A glutamate on a helix of the target, an LmbE family protein from Paraburkholderia, draws hydrogen bonds from both CDR1 and CDR3 of the starting nanobody. The rest of the site mixes aromatic and other nonpolar side chains with scattered charges.

Target sequence: MESNQRLLVISPHLDDAVLSCGLLLAAHPGTVVCTVFTAPPAENITTDWDRAAGFADAFEAMRTRQAEDREALGLLSALPVHLLFRDAQYHASPGADELMTALSQIVAHAKPTRVLMPLGLFHSDHVMVANACLALMRRQPATRFIAYEDVPYRRMSGVVQERLCDLAKRGYAADAPHALDVPGTTQHERMKRAALDAYRSQLRAFGPEGQASLFSPERYWQLGRDESSRHPQSA

Starting nanobody: QLQLVESGGGLVQAGGSMRLSCAASRNIIPYVMGWHRQAPGKQRELVAKILDGHTKYADSVKGRFTISRDNTKNTVYLQMNSLKVEDTAVYYCAATHLGSSKEYWGQGTQVTVSS

This is the structural model for those sequences.
């Protein structure tokens, strides 16, 4: 019995796909993981997050975080793709059209049957990537889009509910969380833990309190168009 | 345990300005920092919160209040402009840890706006 599923996971930062989807990735070797914000800034600056992660500067940070991501995804037999956009801490965020174009090219190359995208919780980079994926979804009717709950933010009071409300206002339906067909074996849990441990710098920035909670249950939302919002022209 | 200490409260006339400070006992980078307030006889309500420059404000204070943070000093600020009598409350600093979602609270500082 052959599976026709080809998964593509869109990750805002170098760690997000494993934090939110590590069990899914362990269960589906060969999955392409496309990480958006992987580039260093033009000038070698020092940011608060990079310092908390143990880096002297952004060039060291991004070189090391890229290597951590390749190691982590390697432990899951996943295939990394780095798009080399700059995240918000470096003050050179991409335009929405530029990002959607890059993601469209990745989809055209990988030809996935399912795209896993961030729900887009709180952080502007996560929201930006999620919105670009929503725009892409409108152009990809044969592809299923599934949102994962962004692990660092999903337990914050009201954040998931606010985002779901915003999606409904934009004409998108999000079906109740459902398990993807992921058995969640002890081996898959060990693989996810090993992969998370490869992100040493990000674990350092979260600190011991955060590290204890980053290995949390995965939750997913099936996305679609809300038919009730489509008919301003209907008489 | 993260400890939070507010300062800068007091008496101010309507239309005036005031700046609150919240000193944290350790690195605040992995925290969503915020201000809440509780007026007499009312429930505590969110005023503002901030993570890495991403801010959210209660509708009642938008355009008048600004939250900011200085991570090198482990300090969060609330700049309150165009103060109204209804802004009278005890203001609490709060921190929510990213991953764990555990909440930490200060003891509060009184802000009183006189007409």
């Amino acid at each position: 019995m052959e599976s026709n599923q080809r998964l593509l996971v869109i990750s805002p930062h170098l760690d997000d796909a494993v934090l939110s989807c590590g069990l899914l990735l362990a269960a589906h070797p060969g999955t392409v993981v496309c990480t958006v914000f992987t580039a260093p800034p033009a000038e070698n600056i020092t940011t608060d997050w990079d310092r908390a992660a143990g880096f002297a500067d952004a060039f060291e940070a991004m070189r090391t975080r890229q290597a951590e991501d390749r190691e982590a995804l390697g432990l899951l037999s996943a295939l990394p793709v780095h798009l080399l956009f700059r995240d918000a801490q470096y003050h050179a965020s991409p335009g929405a059209d530029e990002l959607m174009t890059a993601l469209s090219q990745i989809v055209a190359h990988a030809k996935p049957t399912r795209v896993l995208m961030p729900l887009g919780l709180f952080h502007s980079d996560h929201v930006m990537v999620a919105n670009a994926c929503l725009a892409l979804m409108r152009r990809q009717p044969a592809t299923r889009f599934i949102a994962y709950e962004d692990v660092p933010y999903r337990r914050m009071s009201g954040v998931v509910q606010e985002r779901l409300c915003d999606l409904a206002k934009r004409g998108y339906a999000a079906d109740a969380p459902h398990a993807l067909d992921v058995p969640g074996t002890t081996q898959h849990e060990r693989m996810k833990r090993a992969a998370l441990d490869a992100y040493r710098s990000q674990l350092r920035a979260f600190g011991p309190e955060g590290q204890a909670s980053l290995f949390s249950p995965e939750r997913y939302w099936q996305l679609g168009r809300d038919e009730s919002s489509r008919h301003p022209q209907s008489a | 345990q993260l400890q939070l200490v507010e300062s800068g409260g007091g008496l101010v006339q309507a239309g005036g300005s005031m700046r609150l400070s919240c000193a944290a006992s350790r690195n605040i980078i992995p925290y969503v920092m915020g201000w809440h307030r509780q007026a007499p006889g009312k429930q505590r309500e969110l005023v503002a919160k901030i993570l890495d420059g991403h801010t959210k404000y209660a509708d009642s204070v938008k355009g008048r209040f600004t939250i900011s943070r200085d991570n090198t000093k482990n300090t969060v600020y609330l700049q309150m402009n165009s103060l109204k009598v209804e802004d009278t409350a005890v203001y609490y600093c709060a921190a929510t840890h990213l991953g764990s979602s555990k909440e930490y609270w200060g003891q509060g500082t009184q802000v009183t706006v006189s007409s």

Nothing here is measured: all structures and outcomes are computed predictions. Residues are numbered sequentially along each chain, without an antibody numbering scheme. Every mutation is in the binder, and each trial is compared with the parent, the best design so far.

Problem: Is the His97Lys variant predicted to bind better than the parent, worse, or the same?

Solution: About the same, so the parent stays. In CDR3, His97 rests against target Glu209 and hydrogen bonds to the backbone of target Phe206. Lysine keeps only the packing, and binder Tyr31 and Ser100 lose their bonds to Glu209. A positive charge near the glutamate may offset these losses.

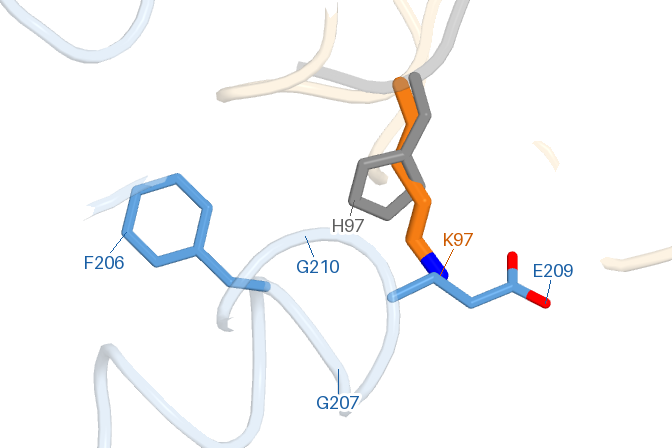
His97Lys beside target Phe206 and Glu209, with the old side chain gray, the new one orange and target residues blue. The close-ups each come from a single predicted structure, whose polar contacts are dashed; the discussion ignores those that don't recur across predictions.

Problem: Do Leu51Phe and Leu98Trp together reduce predicted binding?

Solution: Yes, they reduce it. Leu51 in CDR2 lies against target Phe122 and Tyr153, and Leu98 in CDR3 against target Tyr153 and Phe206. The variant cannot be placed reliably on the target. The larger rings may crowd this aromatic surface, though neither mutation is tested alone.

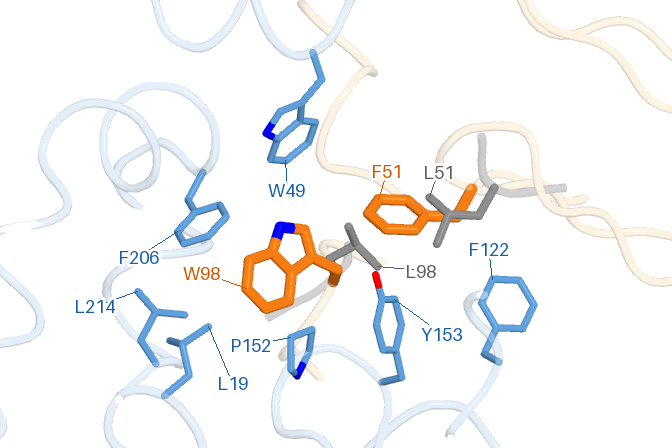
Leu51Phe and Leu98Trp among target Trp49, Phe122, Tyr153 and Phe206.

Problem: Do Leu98Ile and Tyr104Gln bring about stronger predicted binding than the parent's?

Solution: Yes, stronger binding is predicted, and both CDR3 mutations carry forward. Ile98 keeps leucine's contact with target Phe206 and trades target Tyr153 for Trp49 and Pro152. Gln104 gives up the tyrosine's hydrogen bond to target Glu209. Binder Ser100 also loses its bond there, while binder His97 gains packing against Phe206. This trial alone cannot divide the credit.

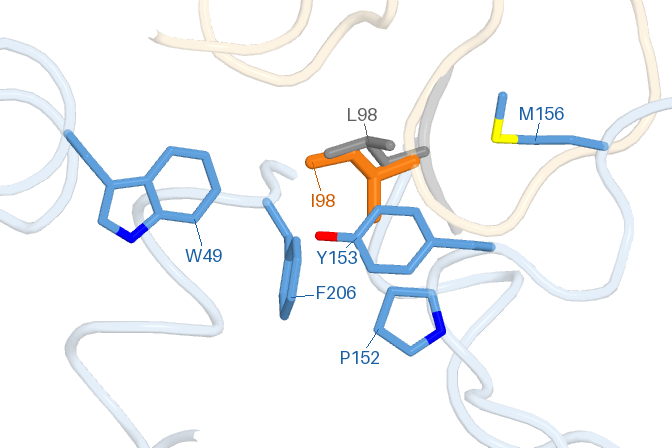
Leu98Ile with target Trp49, Pro152, Tyr153 and Phe206.

Problem: Does Pro30Gly leave modelled binding better, worse, or the same?

Solution: Worse. Pro30 in CDR1 only grazes target Trp49, Ala205 and Phe206. Glycine brushes Trp49 alone, and neighbouring binder Ile29 loses its packing against that tryptophan. Proline's rigid ring probably matters by holding the loop in shape.

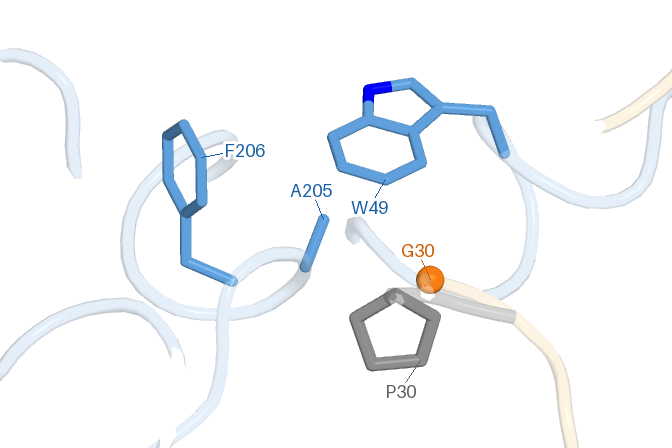
Pro30Gly near target Trp49, Ala205 and Phe206.

Problem: Is Ile98Leu expected to reduce binding?

Solution: No, predicted binding holds, and the parent keeps Ile98. Leucine still meets target Trp49 and Phe206, exchanging target Pro152 for Tyr153, while binder Tyr31 loses its bond to target Glu209. Either isomer seems to fit, which suggests that the earlier paired gain owes more to Tyr104Gln, although the contacts do not show why.

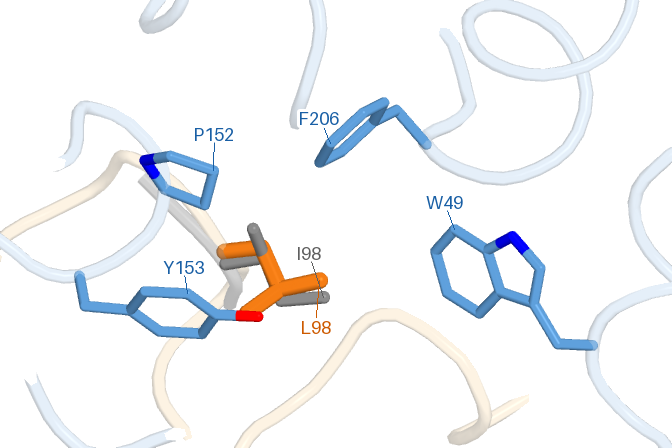
Ile98Leu with target Trp49, Pro152, Tyr153 and Phe206.

Problem: Does Ser101Gln give stronger computed binding than the parent's?

Solution: No, computed binding weakens. Ser101 in CDR3 sits against target Arg155. Glutamine keeps that contact, reaches target Pro152 and hydrogen bonds to the target backbone at Val151 and Arg155. However, binder Gly99 loses its backbone bond to Pro152, and binder His97 and Ile98 lose some packing. The longer side chain apparently makes its bonds at the loop's expense.

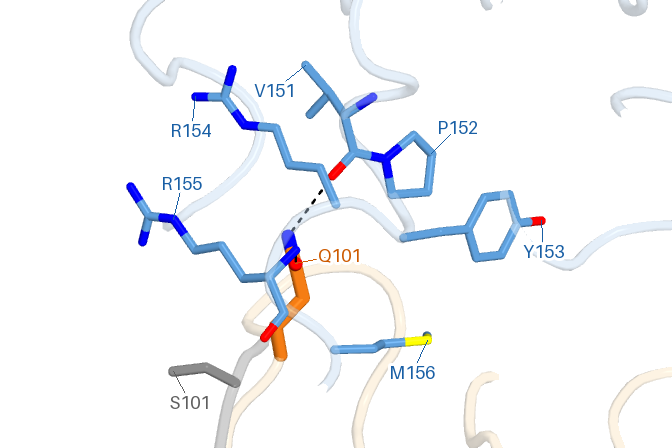
Ser101Gln beside target Val151, Pro152 and Arg155.

Problem: Is the Ile29Glu variant predicted to bind better, worse, or the same?

Solution: Far worse. Ile29 in CDR1 nestles against target Asp48, Trp49 and Ala52, and with glutamate no dependable complex emerges. A likely cause is the replacement of nonpolar packing with a negative charge beside the aspartate.

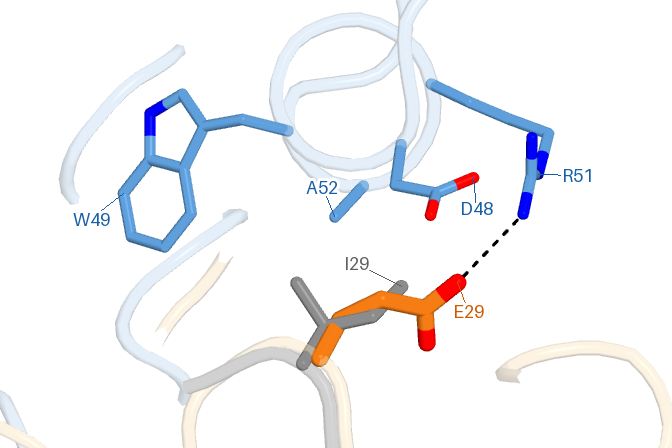
Ile29Glu facing target Asp48, Trp49 and Ala52.

Problem: Do Pro30Met and Ile98Trp lower modelled binding?

Solution: Yes, they lower it sharply. In the parent, Pro30 lightly touches target Trp49, Ala205 and Phe206, and Ile98 fits against target Trp49, Pro152 and Phe206. The variant's position on the target is uncertain. Lost loop rigidity and excess bulk could both contribute, and tryptophan at binder position 98 also features in the earlier unfavorable pair.

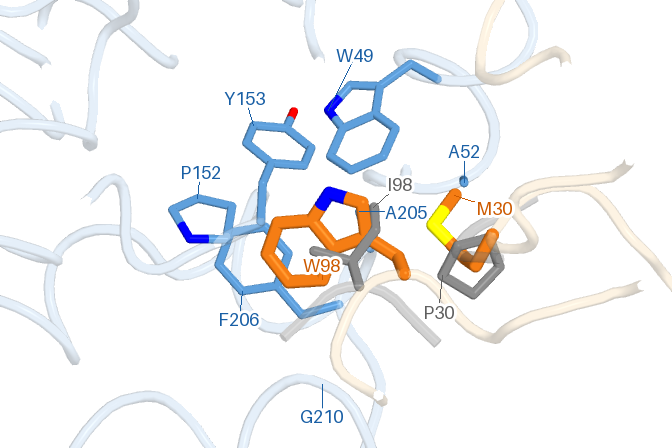
Pro30Met and Ile98Trp among target Trp49, Pro152, Ala205 and Phe206.

Problem: Does Ile29Gly strengthen predicted binding?

Solution: No, predicted binding weakens greatly. Glycine removes the side chain that meets target Asp48, Trp49 and Ala52, and the model finds no convincing placement. Since glycine adds no charge, isoleucine's packing itself appears important, though extra loop flexibility may also hurt.

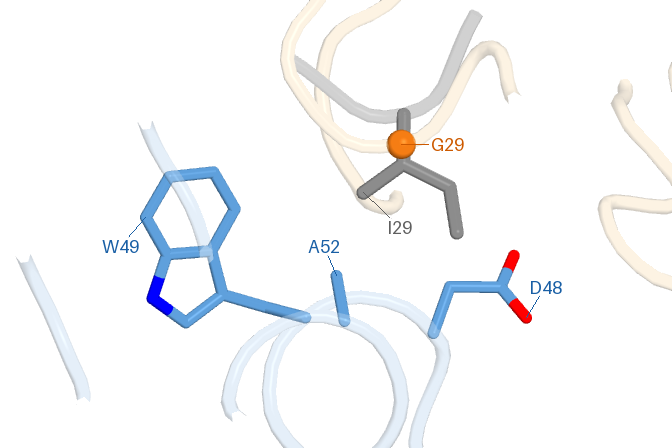
Ile29Gly facing target Asp48, Trp49 and Ala52.

Problem: With Ile29Val and Leu51Val, is computed binding better, worse, or the same?

Solution: Worse. Val29 keeps target Asp48 and Trp49 but no longer reaches Ala52. Val51 keeps target Phe122 but loses Tyr153, and binder Val32 slips away from Phe122. Both replacements are nonpolar but a carbon smaller, so reach seems to matter at one or both positions.

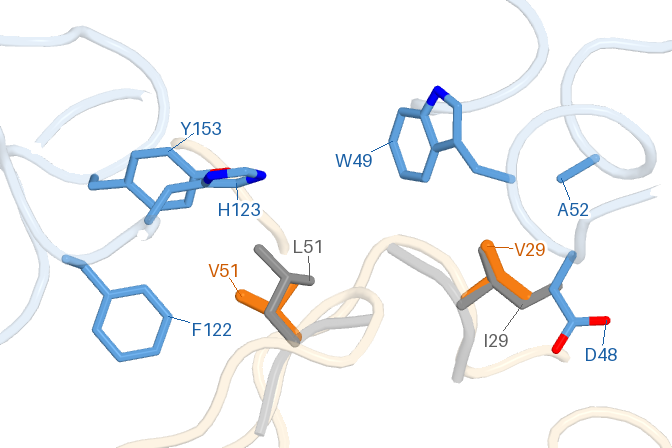
Ile29Val and Leu51Val with target Trp49, Ala52, Phe122 and Tyr153.

Problem: Does His54Ser reduce predicted binding?

Solution: No, it increases it, and Ser54 joins the parent. His54 in CDR2 packs against and hydrogen bonds to target His123 and Ser124. Serine bonds to both the backbone and side chain of Ser124 while resting against target Phe122 and His123. Its small hydroxyl plausibly fits this polar spot more closely than a ring can.

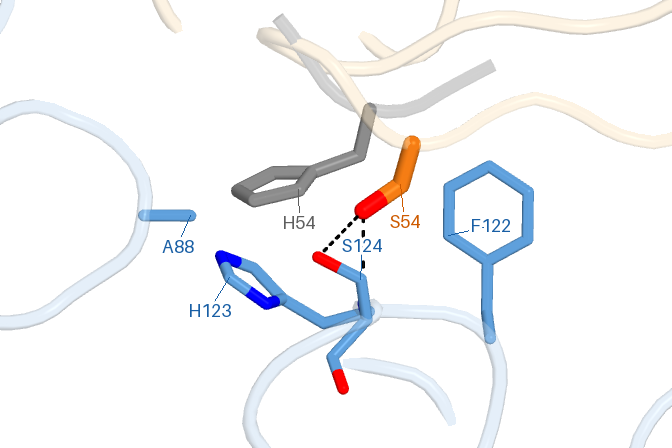
His54Ser beside target Phe122, His123 and Ser124.

Problem: Does Gly99Asn bring about stronger modelled binding than the parent's?

Solution: No, modelled binding falls steeply. Gly99 in CDR3 forms a backbone-to-backbone hydrogen bond with target Pro152. Asparagine instead packs against target Pro152 and Gly210, bonds to the Gly210 backbone and, through its own backbone, to target Ser213. Meanwhile binder Lys49, Ser54 and Ile98 lose packing against target Met156, His123 and Trp49, respectively. Burying a polar amide here may cost more than its bonds repay.

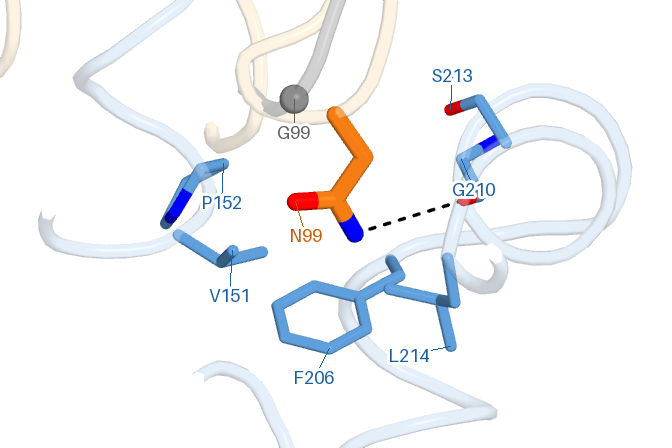
Gly99Asn among target Pro152, Gly210 and Ser213.

Problem: Is the variant with Gly99Leu and Gln104Tyr expected to bind better, worse, or the same?

Solution: Better, and both mutations carry forward. Leu99 replaces glycine's backbone bond with packing against target Pro152, Phe206 and Gly210. The restored Tyr104 touches and hydrogen bonds to target Glu209, as binder Ser100 now does, although binder Lys49, Ser54 and His97 lose some packing. Leucine plausibly suits this nonpolar patch better than asparagine, but its effect is not separated from the tyrosine's.

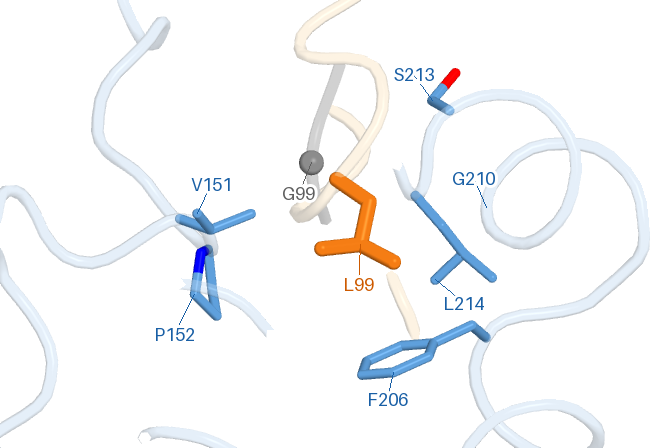
Gly99Leu among target Pro152, Phe206 and Gly210.

Problem: Does Thr96Phe reduce computed binding?

Solution: No, it raises it, and Phe96 enters the parent. Thr96 in CDR3 scarcely reaches target Met156, whereas phenylalanine lies against both target Arg155 and Met156. Binder Ser54 regains target His123, binder Ile98 shifts from target Trp49 to Pro152, and binder Leu99 leaves that proline. The ring probably covers methionine and arginine surface that threonine is too short to use.

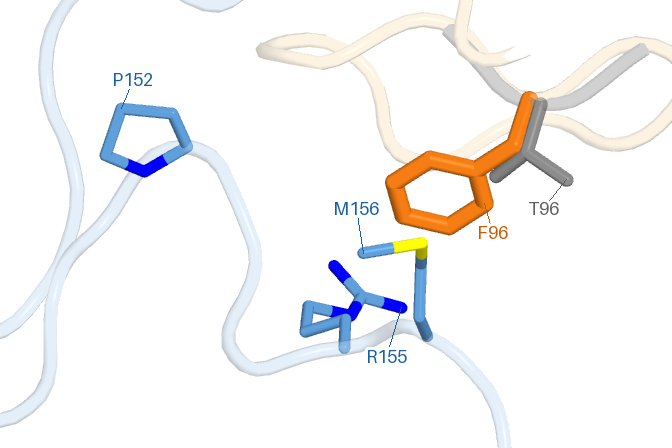
Thr96Phe beside target Pro152, Arg155 and Met156.

Problem: Do Ile29Lys and Lys102Tyr produce stronger predicted binding?

Solution: No, predicted binding is much weaker. Lys29 still touches target Asp48 and Ala52 but loses Trp49. In CDR3, Tyr102 packs against target Glu209, which the original lysine only skims, and binder Ser100 loses its bond there. The other results at position 29 make the lost tryptophan contact a suspect, but either mutation could contribute.

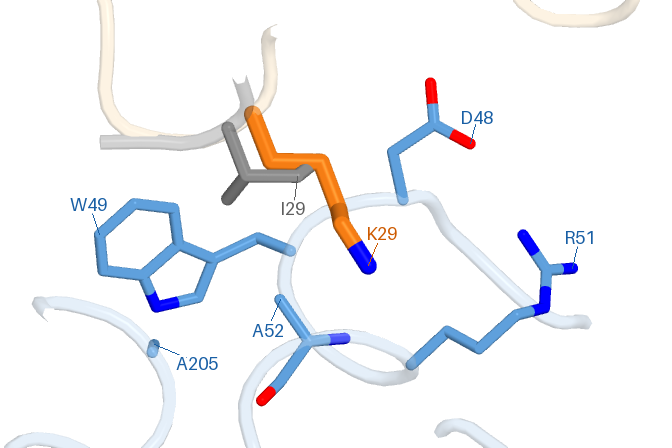
Ile29Lys facing target Asp48, Trp49 and Ala52.

Problem: Is the Ser100Thr variant modelled to bind better than the parent, worse, or the same?

Solution: Far worse. Like serine, threonine at this CDR3 position touches and hydrogen bonds to target Glu209, and it also reaches target Ser213. Binder Ile98 even gains packing against target Trp49 and a backbone bond with target Tyr153. The contacts do not explain this large drop.

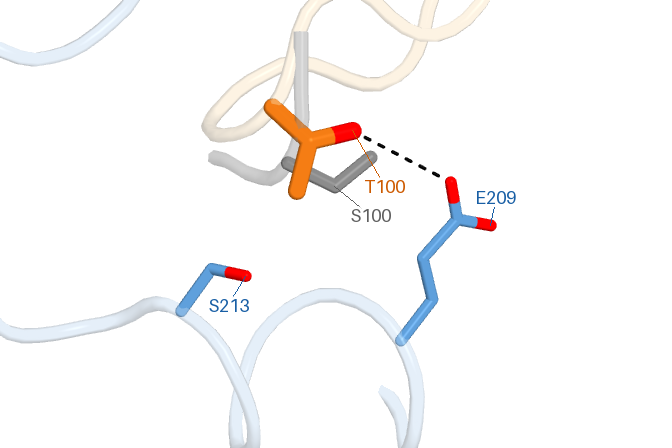
Ser100Thr beside target Glu209 and Ser213.

Problem: Are Ser54Asn and Phe96Tyr predicted to reduce binding?

Solution: Yes, they reduce it, so the parent stays. Asn54 preserves serine's contacts with target Phe122, His123 and Ser124. Tyr96 keeps target Met156 but loses Arg155, and neighbouring CDR3 contacts rearrange. The added hydroxyl may displace the ring, though a cost from the larger Asn54 cannot be excluded.

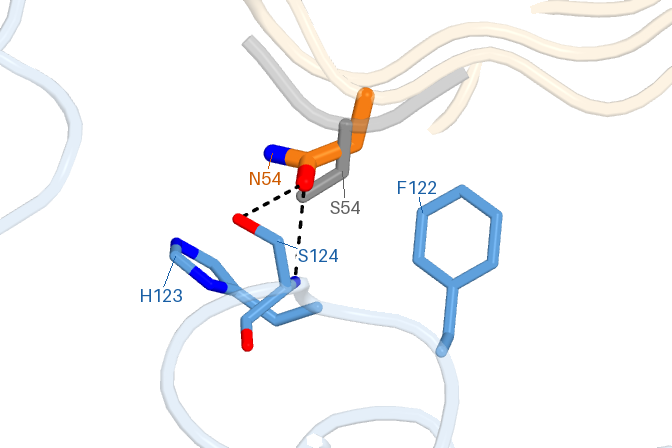
Ser54Asn beside target Phe122, His123 and Ser124.

The best design overall carries His54Ser, Thr96Phe, Leu98Ile and Gly99Leu, with position 104 back at its starting tyrosine. It is predicted to bind far better than the starting nanobody, and its interface is modelled with confidence.

Best design: QLQLVESGGGLVQAGGSMRLSCAASRNIIPYVMGWHRQAPGKQRELVAKILDGSTKYADSVKGRFTISRDNTKNTVYLQMNSLKVEDTAVYYCAAFHILSSKEYWGQGTQVTVSS

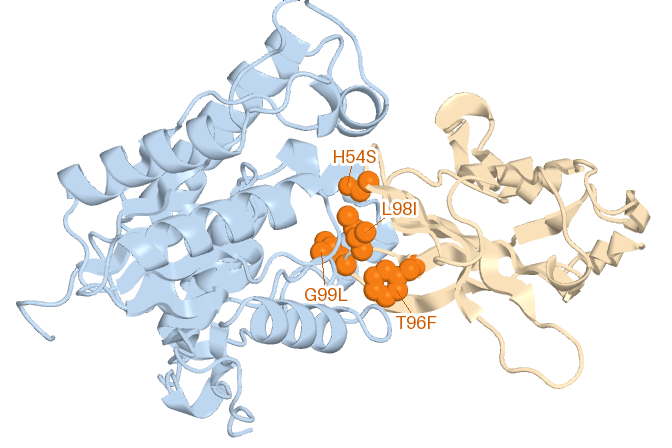
The whole final complex, with the target pale blue, the binder pale orange and side chains that differ from the start as orange spheres.

Against this target, the predictions favor nonpolar side chains of the right size across all three binder loops. In CDR1, that means isoleucine at 29 against target Trp49, supported by proline at 30. In CDR2, it means leucine at 51 against target Phe122 and Tyr153. In CDR3, it means phenylalanine at 96 over target Arg155 and Met156, and isoleucine or leucine at 98 beside target Phe206. Leucine at 99 is also favored, though tested only together with Tyr104.

For polar contacts, the predictions favor serine at binder position 54, facing target Ser124, and at 100 and 101. In the best design, binder Arg26, Tyr31, Ser100 and Tyr104 engage target Glu209. Binder Lys56 pairs with target Glu162 and binder Asn71 with target Asp48, though no trial tests these two pairings.

The predictions disfavor charge or glycine at binder position 29, glycine at 30, asparagine at 99, threonine at 100, glutamine at 101 and combinations that put tryptophan at 98. Extra hydrogen bonds alone are a poor guide to predicted binding, especially when they come at the expense of existing packing.